Our target is a non-specific protein-tyrosine kinase from Cyanophyceae, or possibly one domain of it. Tyrosine kinases transfer phosphate from ATP to tyrosine side chains on proteins. Nothing here was tested at the bench: the structures are computed, and so is every effect on binding.

The target sequence is: MLGVIPHFSKTQLLNPSQEVLDPFTPQVIVRNTPRSPISESYRMLQANLKFLSSDKALKAVTVTSSLPQEGKSTVSANLAAVIAQRGSKVLLIDADLHKPVQHRIWDLSNEVGLSNMLVNQVNLGDAIKPVIETLDVLTSGVVPPNPAVLLDSQRMASLINHVASRYDFVIIDTPSLNVAADAPILGKMTDGVLLVSRPGVVDSGSAAFAFWSSLVRLFWAWWLMA

The binder is a small protein of 93 residues, and its starting sequence is: MSEEERRRDAEEMAEILLEILLRGRPALTLLAERAQEAARRRPPAPDLRPVILVVESDDPNEPPINFAMSGRESLPTLRSVREDVRERERRRR

In silico complex, binder last:
Amino acid sequence: MLGVIPHFSKTQLLNPSQEVLDPFTPQVIVRNTPRSPISESYRMLQANLKFLSSDKALKAVTVTSSLPQEGKSTVSANLAAVIAQRGSKVLLIDADLHKPVQHRIWDLSNEVGLSNMLVNQVNLGDAIKPVIETLDVLTSGVVPPNPAVLLDSQRMASLINHVASRYDFVIIDTPSLNVAADAPILGKMTDGVLLVSRPGVVDSGSAAFAFWSSLVRLFWAWWLMA
Amino acid sequence: MSEEERRRDAEEMAEILLEILLRGRPALTLLAERAQEAARRRPPAPDLRPVILVVESDDPNEPPINFAMSGRESLPTLRSVREDVRERERRRR
């Protein structure tokens, strides 16, 4: 059950039919190179997630990291793509209302999304965007003034419960722990937390303290969830 | 369990994870193996929500390391792995 999701370079992702790739396009390796060792790594991750919860179906997971740029959104997107490629119906929600990126990864508009739904501007059917046959994306929408208030709400909990009954798997991409308390809040509404770490991001004493502090906050909240 | 005990345990878990992360892939691999072994021996309570750590690699040919933690019950495993990693380093000097 051991593995590490590979970090990749722009050179490995160049498409001969394109001169320059969008910097976010390379992050969906599973879609671009479905038989690569990287894609197999995500299939192994998906299989391991299923076995870790054999007594209890793992239908919704919150994805976060301790620090920014540790790969949480890339892991979210590639895991969603792998699960969808195996025929399961997947919803990927961009709940990073501070620095949303899923709309760039999937080349989607972000004028309407999660934030708009949480304030009753649109319904779910108008906000969901299909990107692969069994994969839908709900982008963040416009940046709200109080992201944590919207996410720590009965409306958000009801949305998660609703989509968990309609999809085989729900992945919720959230801000890093050092940026916001959103991941612990959403972790209480889902079946588990997927904490992504990237070697090299902790490169100083101040980064080590930020990493440690973020984890203390998560583990503190986690025991309240248990 | 008191609020102070809960905070001390969370701080210790975070400290051990940081130490293991900084020691790199061999230490993380050992932790993942021991966590899986511990879960087989003492399955976690069915109402626990796991925290699953996924560690990326700088080598694109290496798969991610992942393992689940089941609350403060994972702390003895973390402590044991930290000691084993420290012991292995002493023997390589």

In the modelled complex, the starting design used two main surfaces. Its first helix lay against a greasy, aromatic face of the target, where Ala10, Met13, Ala14, Leu17 and Leu18 met residues such as Phe211, Trp212, Leu215 and Phe219. Its first strand, around Ile52 to Glu56, ran beside the target strand from Val193 to Ser197, joined to it by backbone hydrogen bonds. Just before that strand, the side chain of Arg49 hydrogen-bonded to the target backbone at Lys188 and Thr190. Each mutant below was compared with the best design so far, and replaced it only if predicted to be better.

The first mutant carried Ala10Asp + Leu17Ser, both on the first helix. It suffered a large predicted loss. Ala10 had rested against the target's Phe219, and Leu17 against Leu215 and Phe219. The model could not place the mutant reliably, so there were no new contacts to read. A likely reason is that a charged and a polar side chain suit this nonpolar patch poorly, though the pair cannot be separated. The starting design stayed.

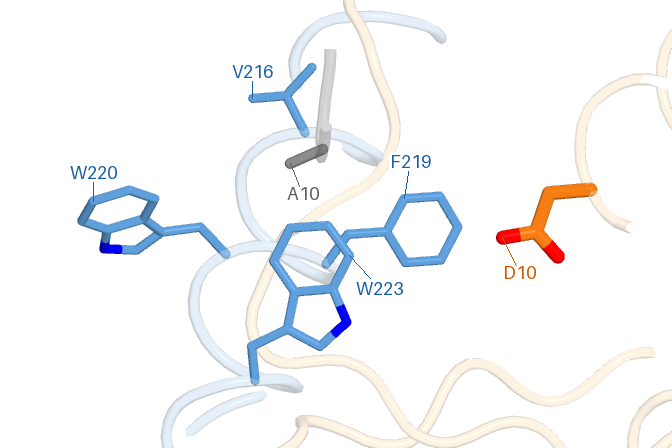
Ala10Asp, with the mutant laid onto the earlier design's pose: old side chain gray, new one orange, and target residues Val216, Phe219, Trp220 and Trp223 blue. The close-ups each come from a single predicted structure, whose polar contacts are dashed; the description keeps to bonds found in a majority of the models.

Next came Glu56Ile + Ser57Pro, at the end of the first strand and in the loop after it. No clear predicted change followed. Residue 56 kept its backbone pairing with the target's Ser197, and the new isoleucine side chain also met Val196. Residue 57 had no steady target contact before or after. Perhaps the added nonpolar contact was simply too small to matter. Neither substitution was kept.

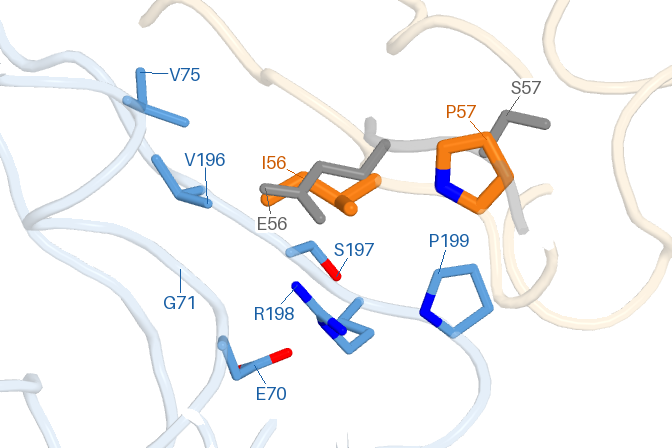
Glu56Ile + Ser57Pro, near target residues Glu70, Gly71, Val75, Val196, Ser197, Arg198 and Pro199.

The next mutant combined Leu48Met, in the loop before the first strand, with Met69Phe, on the second strand. The result was a predicted loss. Leu48 had no steady partner, and Met48 only grazed the target's Asp191. Met69 had touched Phe219, while Phe69 held no steady contact. That missing contact may have contributed, but the two substitutions were tried together, and the starting design remained the reference.

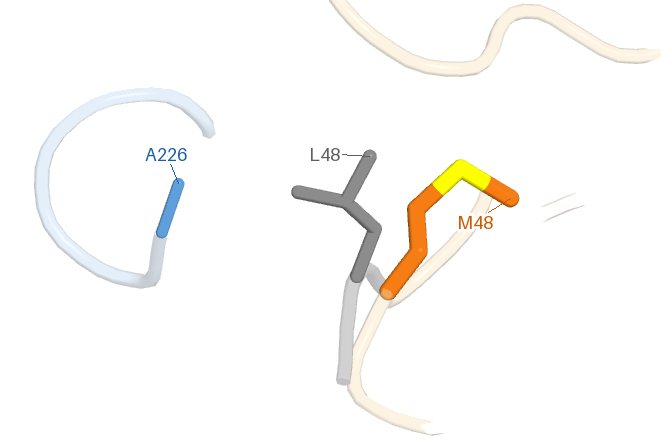
Leu48Met, with target residue Ala226.

Then came Glu56Leu + Ala68Pro, one on each of the binder's strands. This mutant showed a predicted gain and became the best design so far, so both substitutions were carried forward. Glu56 had offered only its backbone pairing with Ser197. Leu56 kept that and added side-chain contacts with Gly71, Val75, Val196 and Arg198. Pro68 still met Leu52, as Ala68 had. The gain plausibly owes something to the larger nonpolar contact at 56, but the proline's share is unknown.

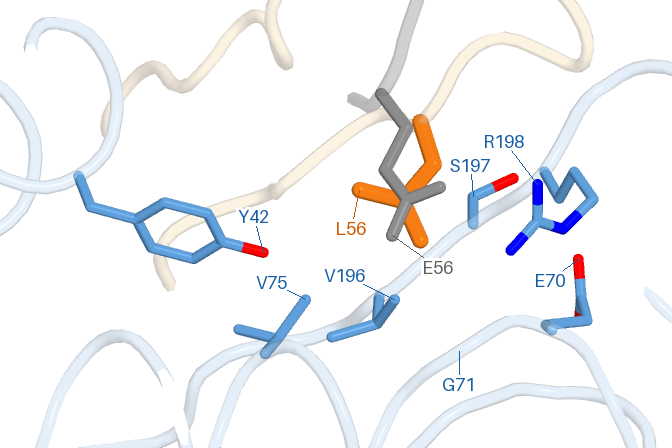
Glu56Leu, with target residues Tyr42, Glu70, Gly71, Val75, Val196, Ser197 and Arg198.

Glu3Lys + Val54Ile followed, near the start of the first helix and in the middle of the first strand. There was no clear predicted change. Residue 3 stayed against Trp220 despite its reversed charge. Ile54 kept Val54's contacts with Leu45, Val75 and Val196, kept the backbone pairing with Leu195 and Ser197, and also reached Leu194. One nonpolar side chain replacing another of similar size may explain the small effect at 54. The best design so far was unchanged.

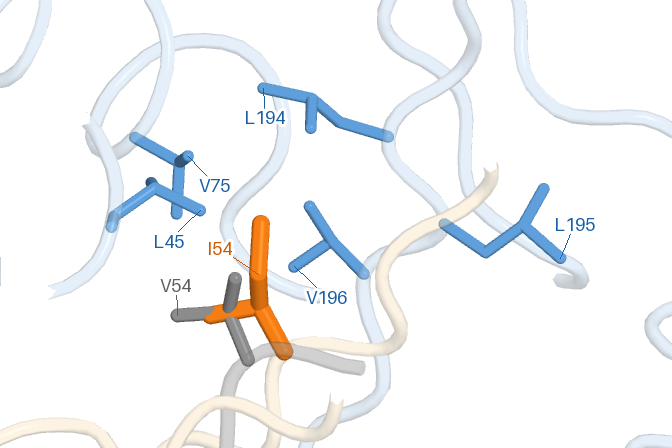
Val54Ile, with target residues Leu45, Val75, Leu194, Leu195 and Val196.

The next mutant held Leu18Val + Pro50Ser, on the first helix and just ahead of the first strand. It came out with a predicted loss. Leu18 had sat against Ala208 and Phe211; the shorter Val18 met Trp212 instead. Ser50 kept Leu52 and the backbone pairing with Val193 but lost Gly192. Smaller side chains probably filled the contact less well, though which substitution mattered more is open. Neither was kept.

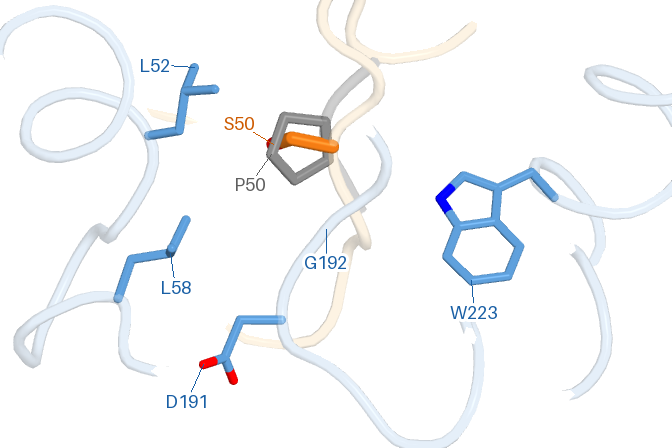
Pro50Ser, with target residues Leu52, Leu58, Asp191, Gly192 and Trp223.

Leu17Arg + Leu18Ile placed two neighboring substitutions on the first helix. The mutant took a large predicted loss. Leu17 had been held against Leu215 and Phe219, whereas Arg17 had no steady contact. Ile18 exchanged Ala208 and Phe211 for Phe209, Trp212 and Val216, and the whole binder shifted in the model. A charged side chain facing a nonpolar patch is a plausible cause, although Ile18 changed alongside it. The best design so far was retained.

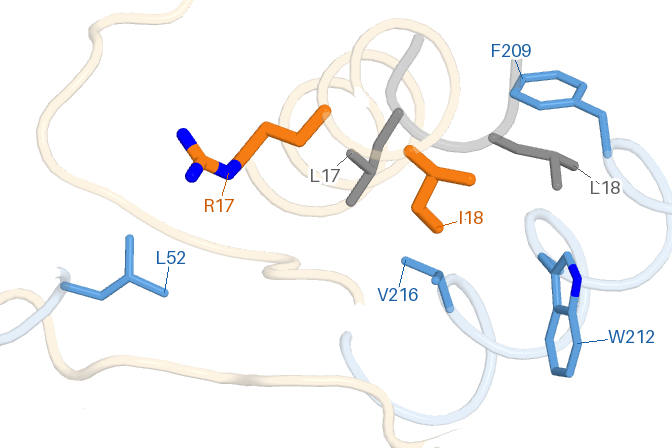
Leu17Arg + Leu18Ile, with the old binder laid onto the new pose, and target residues Leu52, Phe209, Trp212 and Val216.

In the next mutant, Glu15Phe on the first helix was joined by Arg49Gln in the loop before the first strand. Overall, the prediction barely moved. Phe15 made a firmer contact with Trp212 than Glu15 had. Gln49 gave up Arg49's contacts with Asp191, Trp222 and Met225, but its side chain still hydrogen-bonded to the target backbone, now at Gly187 and Thr190. Glutamine is also polar, which may be why the swap was tolerated in this pairing. It was not carried forward.

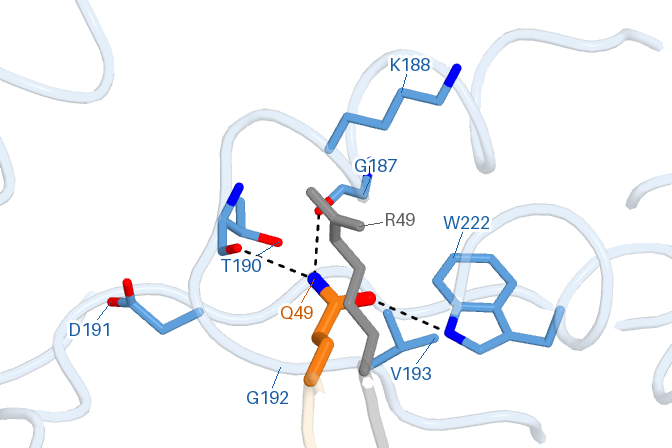
Arg49Gln, with target residues Gly187, Lys188, Thr190, Asp191, Gly192, Val193 and Trp222.

Asp9Met + Asp47Ile removed two acidic side chains, one from the first helix and one from the loop before the first strand. The predicted loss was large. In the design being modified, Asp9 had no steady target contact, and neither did Met9. Asp47 had skimmed Met225 and Ala226; Ile47 skimmed only Ala226. Such slight differences do not explain the size of the drop, and the best design so far stood.

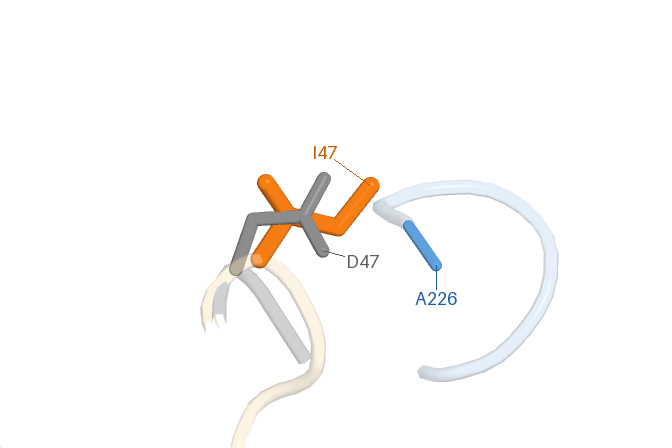
Asp47Ile, with target residue Ala226.

Met1Leu + Val54Arg came next, at the very start of the chain and in the middle of the first strand. Again there was a large predicted loss. Met1 had no steady target contact, while Val54 sat among Leu45, Val75 and Val196 and paired through its backbone with Leu195 and Ser197. The model found no dependable arrangement for the mutant. Arginine's charge and length probably fit poorly among those nonpolar neighbors. Val54 stayed.

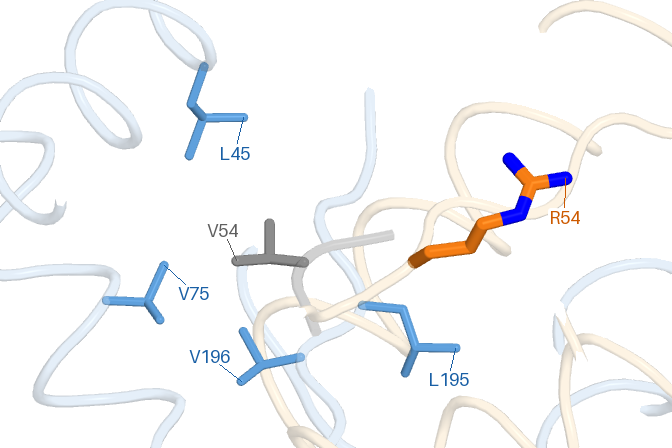
Val54Arg, with the mutant laid onto the earlier design's pose, and target residues Leu45, Val75, Leu195 and Val196.

The following mutant paired Arg7Phe, on the first helix, with Gly71Leu, in a loop after the second strand. It was given a predicted loss. Yet Phe7 kept Arg7's contact with Trp220 and added Val216, and Leu71 settled against Trp223, which Gly71 had only brushed. More contact did not mean a better prediction here, and the contacts do not say why. Both substitutions were dropped.

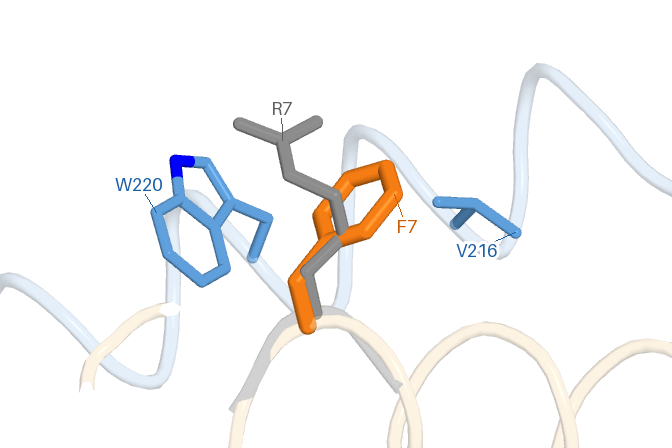
Arg7Phe, with target residues Val216 and Trp220.

Leu56Phe + Pro60Asp returned to the end of the first strand and the loop beyond it. A predicted loss resulted. Phe56 kept the backbone pairing with Ser197 and the contacts with Val75, Val196 and Arg198, but lost Gly71. Pro60 had lightly touched Ile38; Asp60 lightly touched His7. Perhaps the bulkier aromatic ring fits less comfortably than leucine, but Asp60 could also have contributed. Leu56 remained.

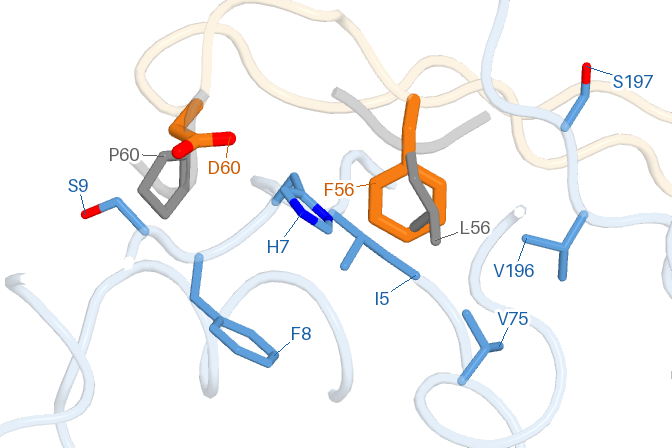
Leu56Phe + Pro60Asp, with target residues Ile5, His7, Phe8, Ser9, Val75, Val196 and Ser197.

Next were Ala39Gly, on the second helix, and Val54Ile, on the first strand, written together as Ala39Gly + Val54Ile. This mutant had a predicted loss. Residue 39 lightly touched Phe51 both before and after. Ile54 again held Val54's contacts and added Leu194, just as it had beside Glu3Lys, where the prediction hardly moved. The contacts at these two positions therefore leave the loss unexplained, and the best design so far was kept.

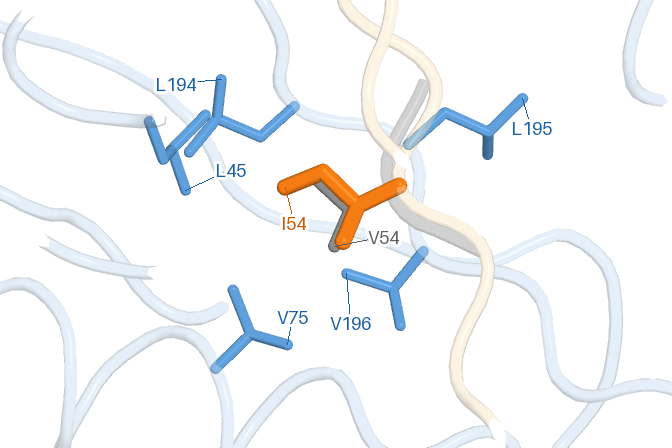
Val54Ile, now paired with Ala39Gly, with target residues Leu45, Val75, Leu194, Leu195 and Val196.

Leu21Arg + Pro64Met then changed the far end of the first helix and the loop before the second strand. The outcome was a predicted gain, making this the new best design so far, with both substitutions carried forward. Leu21 had rested against Pro199, Val202 and Phe211. Arg21 kept all three while its side chain formed a salt bridge with Glu70 and hydrogen bonds to Ser197 and the backbone of Arg198. Met64 kept Pro64's backbone hydrogen bond to Ser41 and added Leu45. Opposite charges at 21 and Glu70 offer a likely reason, but Met64 may have helped.

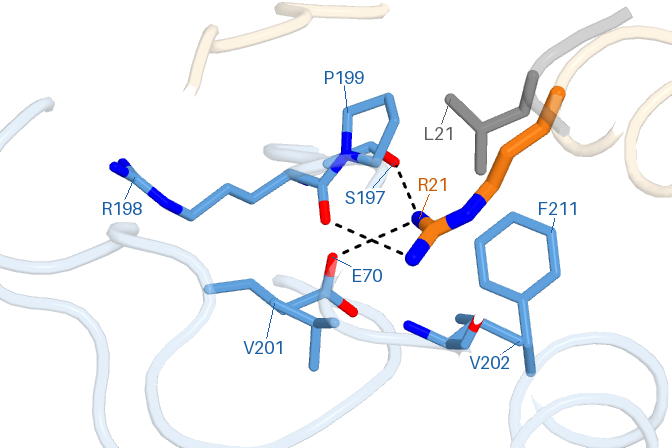
Leu21Arg, with target residues Glu70, Ser197, Arg198, Pro199, Val201, Val202 and Phe211.

Arg41Pro + Arg49Pro put prolines on the second helix and in the loop before the first strand. The consequence was a large predicted loss. Arg41 had no steady target contact. Arg49 had hydrogen-bonded through its side chain to the backbone of Lys188 and Thr190, and through its own backbone to Trp222. No reliable placement emerged for the mutant. Proline's side chain cannot replace arginine's hydrogen bonds, which may account for part of the drop, but Pro41 could matter too.

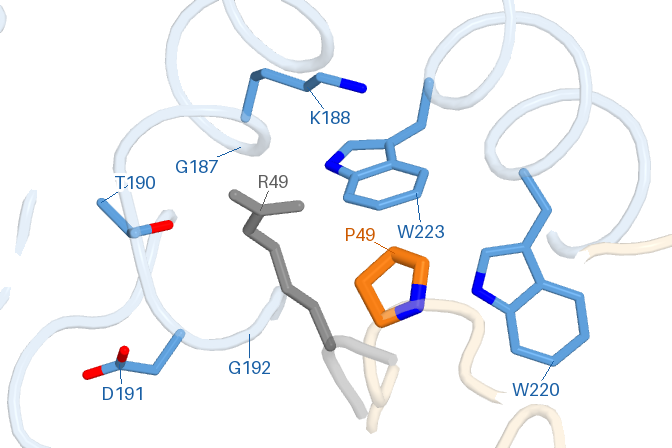
Arg49Pro, with target residues Gly187, Lys188, Thr190, Asp191, Gly192, Trp220 and Trp223.

That left the design with Leu21Arg, Glu56Leu, Pro64Met and Ala68Pro as the best overall, with a predicted gain over the starting design. Its final sequence is: MSEEERRRDAEEMAEILLEIRLRGRPALTLLAERAQEAARRRPPAPDLRPVILVVLSDDPNEPMINFPMSGRESLPTLRSVREDVRERERRRR

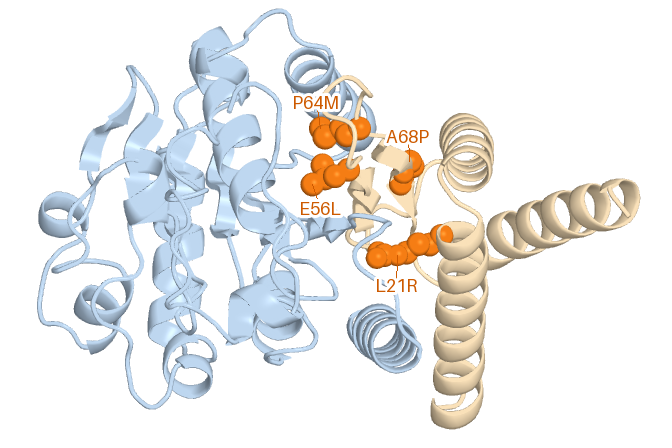
The whole final complex, with the target pale blue, the binder pale orange, and the side chains that differ from the starting design shown as orange spheres.

So what do the predictions favor against this target? On the binder's first helix, they favor nonpolar side chains at 10, 17 and 18, facing the target's Phe211, Leu215 and Phe219. Both mutants that put a polar or charged residue at 17 lost heavily, though each carried a second substitution. At the end of that helix, Arg21 suits a mixed site, with acidic Glu70 beside nonpolar neighbors.

Along the first strand, the backbone pairing with the target's Val193 to Ser197 is worth preserving. Position 54 wants a modest nonpolar side chain: valine was kept, isoleucine gave mixed results in two pairings, and arginine came with a large loss. At 56, leucine was favored, while isoleucine in an earlier background made no clear difference and phenylalanine accompanied a loss. Position 49 seems to need a polar side chain that can hydrogen-bond to the target's backbone; arginine was kept, glutamine was tolerated, and proline is best avoided. Met64 and Pro68 belong to the favored design, but their separate value was never isolated.

Finally, added contact alone is a weak guide, as the mutant with Phe7 and Leu71 showed. Every substitution was tested in a pair, so these are leads for single-substitution tests, and whether the final design truly binds remains unknown.